The surface this nanobody covered on the Neisseria cold-shock protein was made of a loop rich in basic residues, a short helix, and a second loop mixing leucines with polar side chains. Every structure and binding outcome described here was predicted by computation, and none came from an assay.

Target sequence: MRYYGTITRWNSKRGFGAATIEDTGQEIFLALAAFTTLTRLPAEGQHISFNITEGRRGRKEAENVCFTLDCADCFDVLVPPPKNPSPANRPSSA

Starting nanobody: DVQLQASGGGSVQAGGSLRLSCVASQNIDDDWLKGWYRQVPGSQRERVALIQNEYIHIAGSVEGRFTISRDNAKNSIYLQMNNLKPEDSAVYYCRALDDGDYWGQGTQVTVSS

Backbone model:
């Protein structure tokens, strides 16, 4: 099942943080390697989509994470993705 | 505007070792996401290793055999490849990501049995 959320905490020194699901407000553990394609550095406030898996200790973790601005598969959900990307930037060139 | 130059590839027999180097044309500090990827012709580029600050990730297929490291004073990223196998044969690309996304030109690794 695909979820939509926002990065609400990100520790760039350790490469971990949390995503908060829009529908429920639930926090989900988020690691840098969980991103399938890294087009930019993760930061608080970015909109993402992901699946949830359970770790061995019952902790829910994000997997197959992508930024909603970049993810073609994000349109598969019935709820449309946000229209406006994070403002700072758009480096469409390259 | 950052250029990455990858080197250190070559031909080795299975069980051998190689060390790949990637030198950036400008300063790349710990906050840059740095990595090594590899690609076999006809396949998608595969993530091999990442390093950013204290975070290190190694792909499961090479865990225990490959190590990523960096030397910020030399603007360099390294991949130590030990116990090489024929399936490790590929073109290896280094990457550095910050506000921009930069890739090296690739260096060929060929492992023969």
């Amino acid at each position: 099942m695909r979820y939509y959320g926002t990065i609400t905490r990100w520790n760039s020194k350790r490469g971990f943080g949390a995503a908060t699901i829009e529908d429920t407000g639930q926090e989900i553990f988020l690691a840098l390697a969980a991103f399938t394609t890294l087009t930019r550095l993760p930061a608080e406030g970015q909109h993402i989509s992901f699946n949830i898996t359970e770790g061995r200790r019952g902790r829910k973790e994000a997997e197959n994470v992508c930024f909603t601005l970049d993810c073609a598969d994000c349109f598969d959900v019935l709820v449309p993705p946000p229209k406006n990307p994070s403002p700072a930037n758009r480096p469409s060139s390259a | 505007d950052v250029q990455l130059q990858a080197s250190g590839g070559g031909s080795v027999q299975a069980g051998g070792s190689l060390r790949l180097s990637c030198v950036a044309s400008q300063n790349i500090d710990d906050d840059w996401l740095k990595g090594w990827y590899r690609q076999v012709p006809g396949s998608q580029r595969e993530r091999v290793a990442l390093i950013q600050n204290e975070y290190i990730h190694i792909a499961g297929s090479v865990e225990g055999r490959f190590t990523i490291s960096r030397d910020n004073a030399k603007n360099s990223i390294y991949l130590q490849m030990n116990n090489l196998k024929p399936e490790d044969s590929a073109v290896y690309y280094c990457r550095a990501l910050d506000d921009g996304d930069y890739w090296g030109q690739g260096t060929q690794v060929t492992v023969s049995s």

Residues are numbered sequentially along each chain, without an antibody numbering scheme. At the start, the binder's CDR2 lay against the target's Ser12 to Gly15 stretch and the helix at Leu32 and Ala33, while CDR1 and CDR3 met the target loop from Leu38 to Leu41. Framework Arg47 of the binder hydrogen-bonded to the backbone of target Ala33 and Phe35. Each step put a mutation into the running best, initially this starting design, and was compared against it.

Step 1 was L97M, in CDR3, where the binder's leucine rested against target Leu38, Thr39, Arg40 and Leu41. Predicted affinity decreased sharply. No reliable binding pose emerged, which suggested that a longer, more flexible hydrophobic chain could not reproduce leucine's fit.

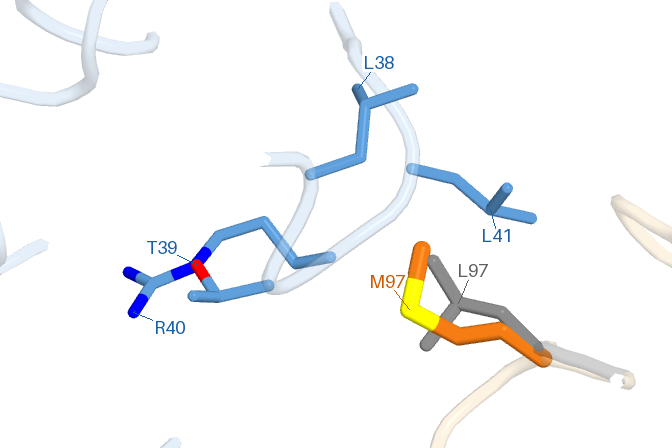
L97M overlaid on the earlier pose, with the old side chain in gray, the new one in orange, and target Leu38, Thr39, Arg40 and Leu41 in blue. In every panel, a dashed line is a polar contact in that particular model; only those that persist from model to model count as bonds in the text.

Step 2 tried L97I against that same target loop. The variant was far inferior by the score, and its placement was uncertain. Isoleucine matches leucine in size but branches closer to the backbone, so shape probably mattered beyond hydrophobicity alone.

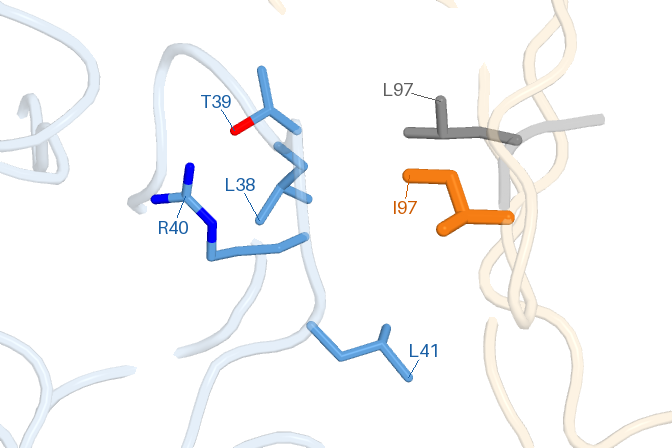
L97I beside target Leu38, Thr39, Arg40 and Leu41.

Step 3, L97K, swapped the same loop-packing leucine for a charged residue. The modelled interaction got much weaker, with no dependable pose. Lysine lacks leucine's compact shape, and its positive charge may also have been unwelcome near target Arg40.

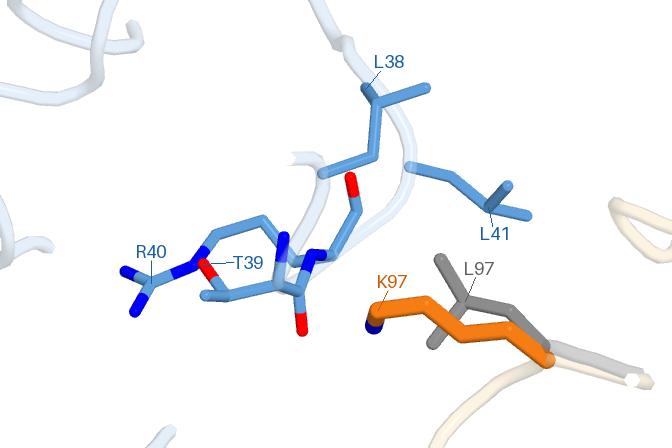
L97K overlaid on the earlier pose, near target Leu38 to Leu41.

Step 4 was Y55H, in CDR2. The binder's tyrosine lay against target Arg14, Gly15 and Leu32 and hydrogen-bonded to the backbone of Ala33. Predicted affinity decreased steeply, and the complex could not be modelled with confidence. Histidine was probably too short to supply both the packing and that bond.

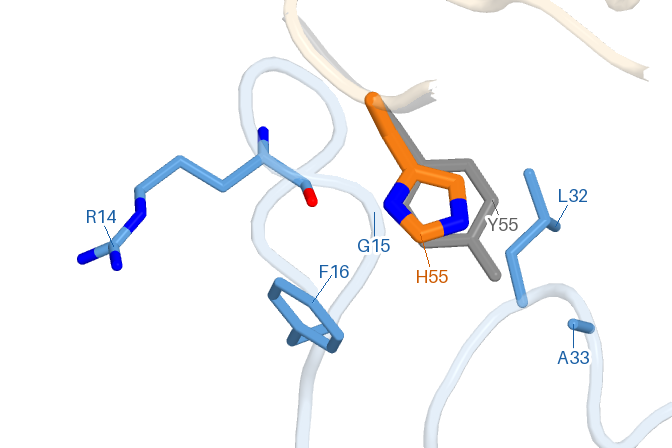
Y55H overlaid on the earlier pose, with target Arg14, Gly15, Phe16, Leu32 and Ala33.

Step 5, L33Y, changed a CDR1 leucine that touched target Leu38 and Leu41. This design was superior by the score and became the running best. In a shifted pose, the tyrosine kept Leu38 and traded Leu41 for Leu32, while binder Arg47 gained packing on target Ala33 and binder Leu50 on both Leu32 and Ala33. The larger ring seemed to bridge the target's helix and loop, though the packing gained elsewhere may have shared in the benefit.

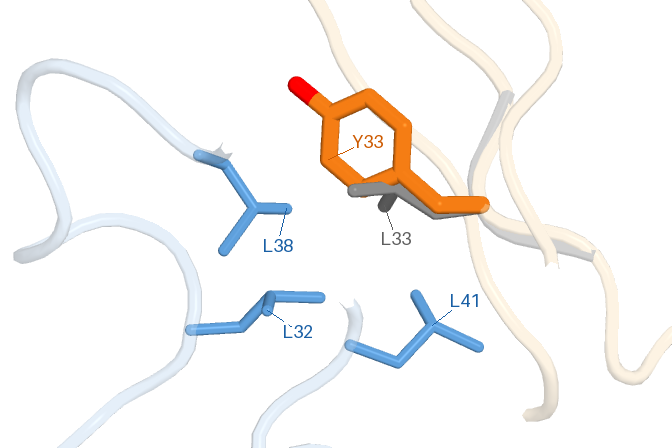
L33Y with target Leu32, Leu38 and Leu41, the old binder overlaid on the new pose.

With Tyr33 carried forward, step 6 made N53W in CDR2. The binder's asparagine hydrogen-bonded to the backbone of target Ser12 and leaned on Lys13. The modelled interaction weakened greatly, and no convincing pose was found. A bulky indole was presumably a poor substitute for a small amide against this polar loop.

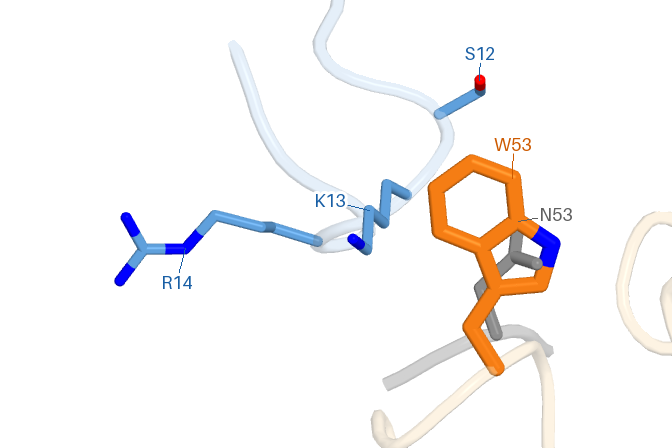
N53W overlaid on the earlier pose, beside target Ser12, Lys13 and Arg14.

Step 7 was E54N. The binder's glutamate engaged target Lys13 through packing, a salt bridge and a hydrogen bond between the two backbones. There was a large decrease in predicted affinity. The pose moved and only the backbone bond survived, as one would expect of a bond that needs no particular side chain. The shorter, neutral asparagine apparently lacked the reach and charge to hold the lysine.

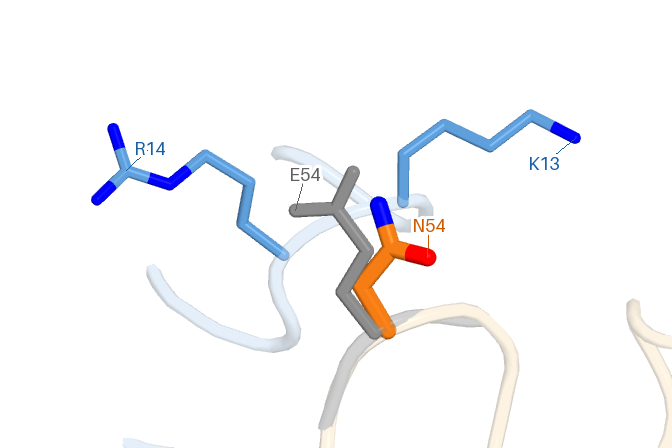
E54N next to target Lys13 and Arg14.

Step 8, D101F, replaced a CDR3 aspartate that had no consistent contact with the target. By the score, the result was far inferior. It had no trustworthy pose, and the contacts did not explain the loss.

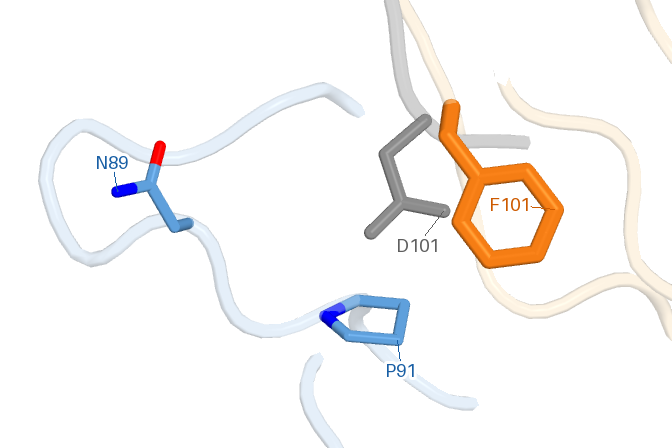
D101F overlaid on the earlier pose, with target Asn89 and Pro91.

Step 9 introduced Q52K in CDR2, where the binder's glutamine sat against target Leu32. The modelled interaction became much weaker, and the binder could not be placed reliably. A charge was likely costly beside that leucine, since burying it means stripping away its water.

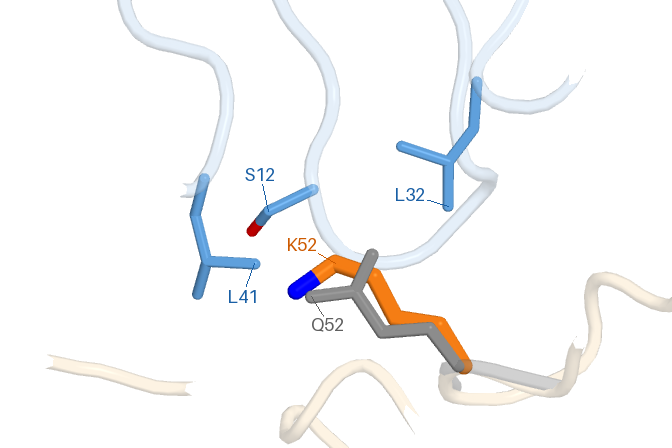
Q52K overlaid on the earlier pose, near target Ser12, Leu32 and Leu41.

Step 10 was D101E, lengthening the binder aspartate that lacked a regular target partner while keeping its charge. Predicted affinity decreased heavily, again without a credible pose. The contacts offered no reason. Since phenylalanine had also fared badly, the aspartate may have helped set the conformation of CDR3, but that was only a guess.

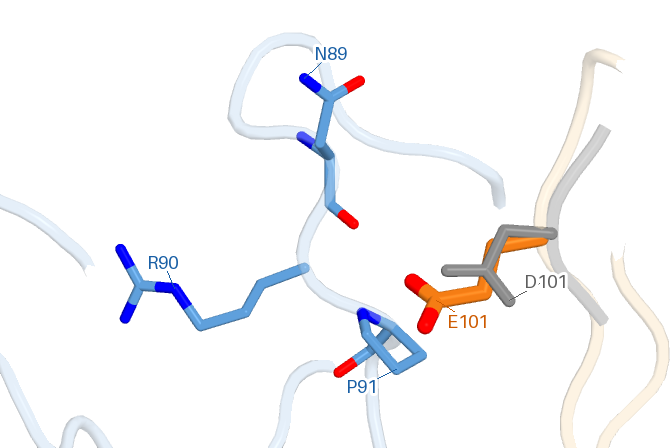
D101E overlaid on the earlier pose, with target Asn89, Arg90 and Pro91.

Step 11, R95S, removed a CDR3 arginine that hydrogen-bonded to the backbone of target Leu38. The variant proved far inferior by the score. The binder adopted a different pose, in which the serine made no lasting contact. The arginine's long reach had probably helped anchor the binder on that loop.

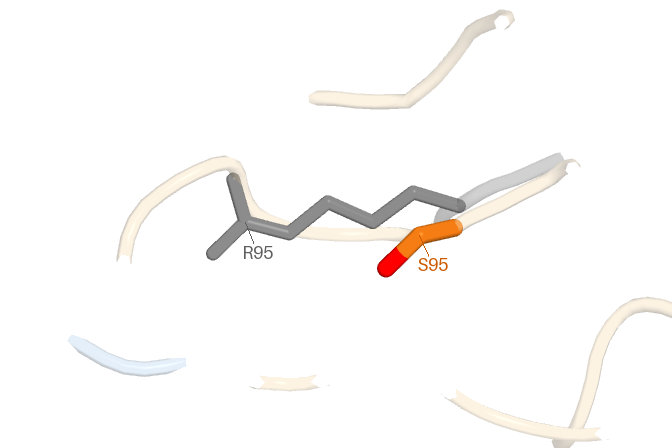
R95S with the old binder overlaid on the new pose, and no target residue close enough to be drawn.

Step 12 was Q52Y, at the binder glutamine adjoining target Leu32. Predicted affinity increased, making this the running best. The pose adjusted, and the tyrosine retained Leu32 while also packing against target Ser12 and Leu41. A broad, uncharged ring plausibly suited the space between these leucines. It also touched the very residue, Leu41, that binder position 33 had given up earlier.

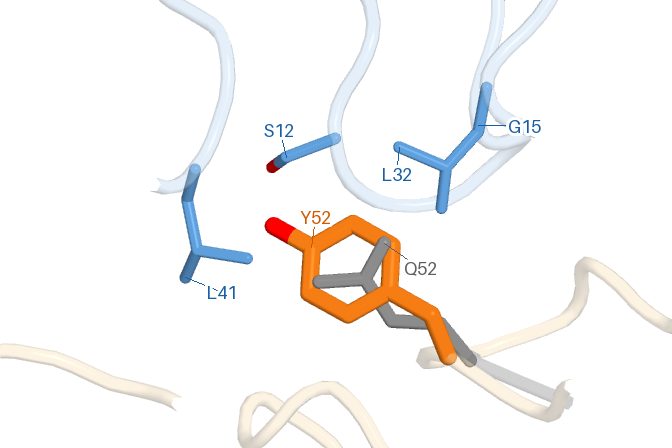
Q52Y among target Ser12, Gly15, Leu32 and Leu41.

From the design carrying Tyr33 and Tyr52, step 13 made Y52E, replacing the ring that lay against target Ser12, Leu32 and Leu41. The modelled interaction got far weaker and yielded no secure pose. Both charges had now done poorly here, which pointed to a preference for neutral packing against the leucines.

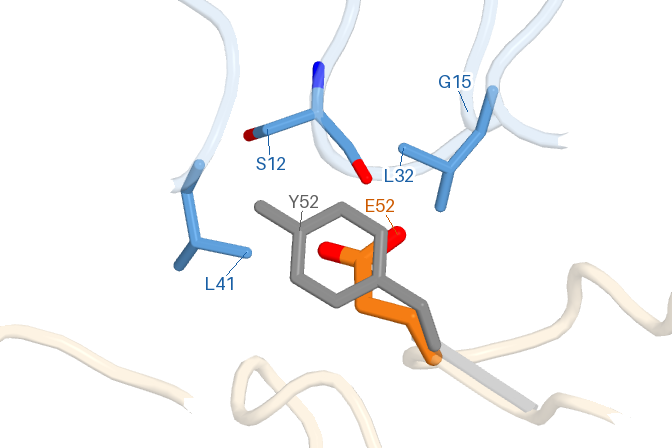
Y52E overlaid on the earlier pose, with target Ser12, Gly15, Leu32 and Leu41.

Step 14 tried L97F, at a binder leucine that by then touched target Leu38, Thr39 and Arg40. The score placed it far below the running best. In a shifted pose, the phenylalanine kept those partners and added Leu41, so the contacts alone did not account for the drop. Together with methionine, isoleucine and lysine, it suggested a site fitted closely to leucine's shape.

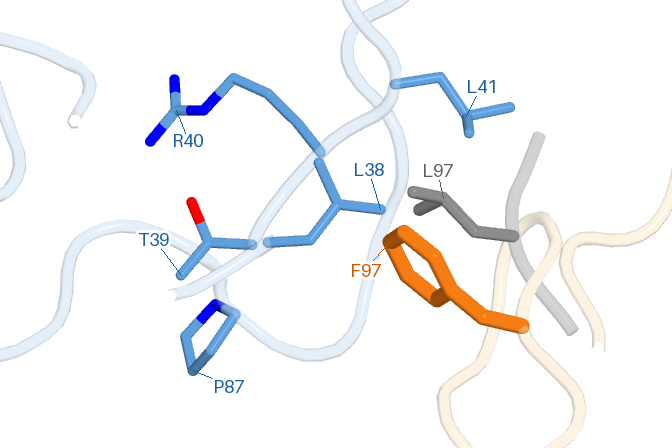
L97F with target Leu38, Thr39, Arg40, Leu41 and Pro87.

Step 15 was Y55F. The binder's tyrosine now packed against target Arg14, Gly15, Ala31, Leu32 and Ala33, and still hydrogen-bonded to the Ala33 backbone. Predicted affinity decreased by a wide margin. The pose shifted, and phenylalanine preserved most of the packing but lost Ala31 and the hydrogen bond. Because the two residues differ only by a hydroxyl, that group was probably a key anchor.

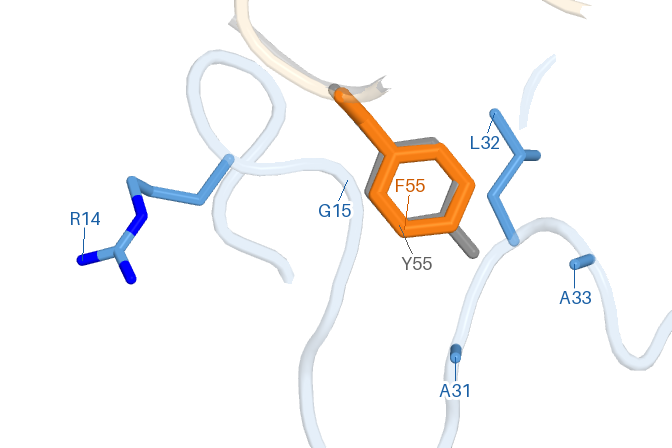
Y55F against target Arg14, Gly15, Ala31, Leu32 and Ala33.

Step 16, Y55T, put a small hydroxyl-bearing residue in place of the same tyrosine, between the target's basic loop and helix. The modelled interaction was much weaker, with the pose left unresolved. A hydroxyl alone seemed insufficient without the ring to cover the surface and carry it out to target Ala33.

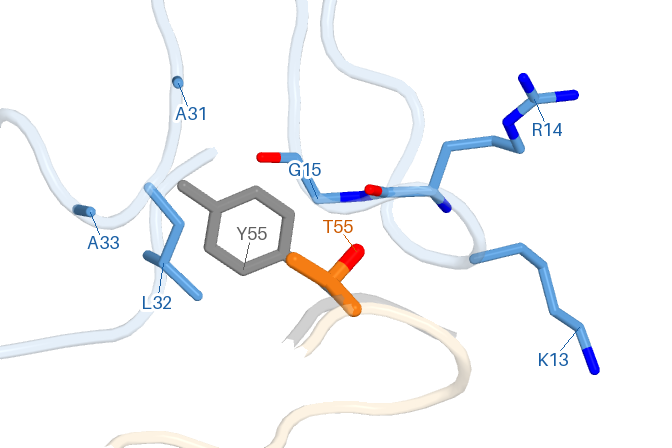
Y55T overlaid on the earlier pose, near target Lys13 to Gly15 and Ala31 to Ala33.

Step 17 repeated Y55H, now with Tyr33 and Tyr52 in the binder and the original ring still bonded to target Ala33. It was again far inferior by the score and gave no reliable pose. The added tyrosines did not compensate, consistent with this position needing both a full-length ring and its hydroxyl.

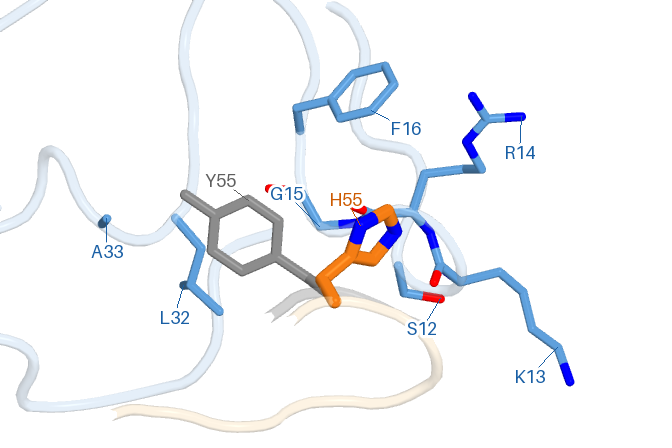
Y55H overlaid on the earlier pose, with target Ser12 to Phe16, Leu32 and Ala33.

Step 18 was N53G, removing a binder side chain that packed against target Ser12 and Lys13 and hydrogen-bonded to the Ser12 backbone. Predicted affinity decreased, though less severely than it had with tryptophan. In the shifted pose, glycine only grazed Lys13, while binder Tyr52 picked up target Gly15. That new packing apparently did not repay the lost bond and contacts.

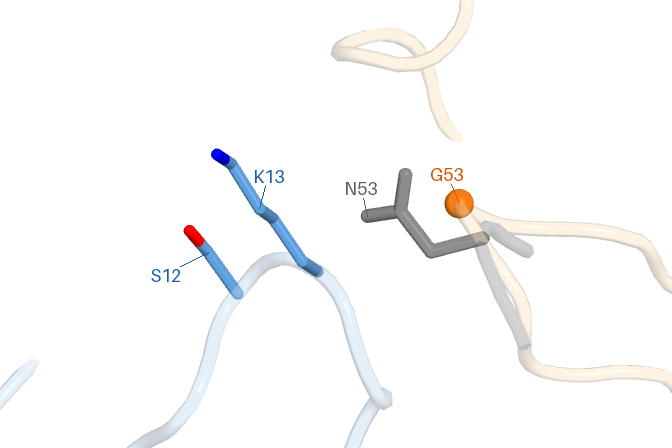
N53G beside target Ser12 and Lys13.

Step 19, D98K, reversed the charge of a CDR3 aspartate that just brushed target Leu41. The modelled interaction got stronger, and this became the running best. The pose shifted, but the lysine also made only glancing contact with Leu41, so direct contacts did not explain the gain. An indirect effect on the CDR3 loop was possible.

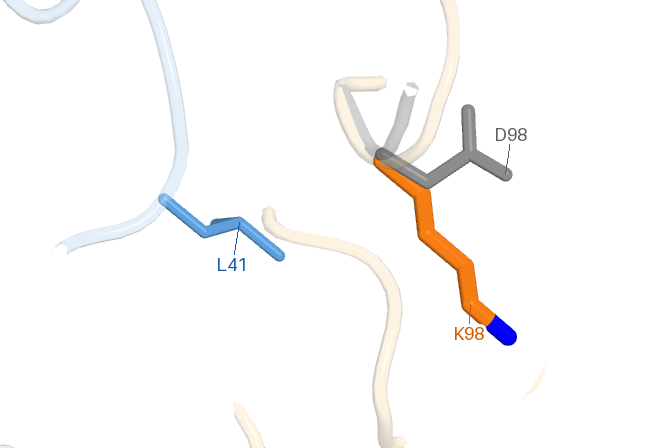
D98K next to target Leu41.

The best design overall was L33Y+Q52Y+D98K. It was far superior to the start by the score, and its interface was predicted with confidence.

Final nanobody: DVQLQASGGGSVQAGGSLRLSCVASQNIDDDWYKGWYRQVPGSQRERVALIYNEYIHIAGSVEGRFTISRDNAKNSIYLQMNNLKPEDSAVYYCRALKDGDYWGQGTQVTVSS

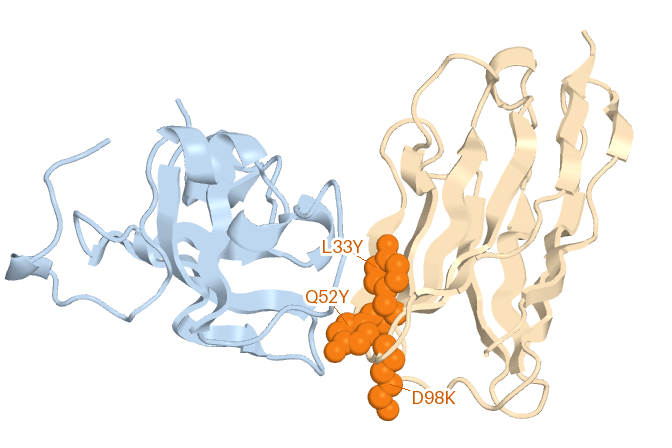
The whole final complex, with the target in pale blue, the binder in pale orange, and the side chains that differ from the start as orange spheres.

What the predictions favored for this target was aromatic cover over its leucines, held in place by hydrogen bonds to its backbone. Tyrosines at binder positions 33 and 52 both lay against target Leu32, with the first extending to Leu38 and the second to Ser12 and Leu41. Binder position 55 needed tyrosine's ring and hydroxyl together, and position 97 preferred leucine to every replacement tried.

The favored polar anchors were binder Asn53 to the backbone of target Ser12, and binder Arg95 to that of Leu38. Glutamate was preferred over asparagine at binder position 54, against target Lys13, although its salt bridge was not seen in the final model. Binder Arg47, Leu50 and His57 all contacted target Ala33, but were never varied. Lysine at binder position 98 and aspartate at 101 were favored for reasons the contacts left open.

The predictions argued against either charge at binder position 52, against a very bulky or absent side chain at 53, and against shortening Glu54 or Arg95. They also warned against assuming that conservative swaps were safe, since L97I, Y55F and D101E each caused a large decrease in predicted affinity.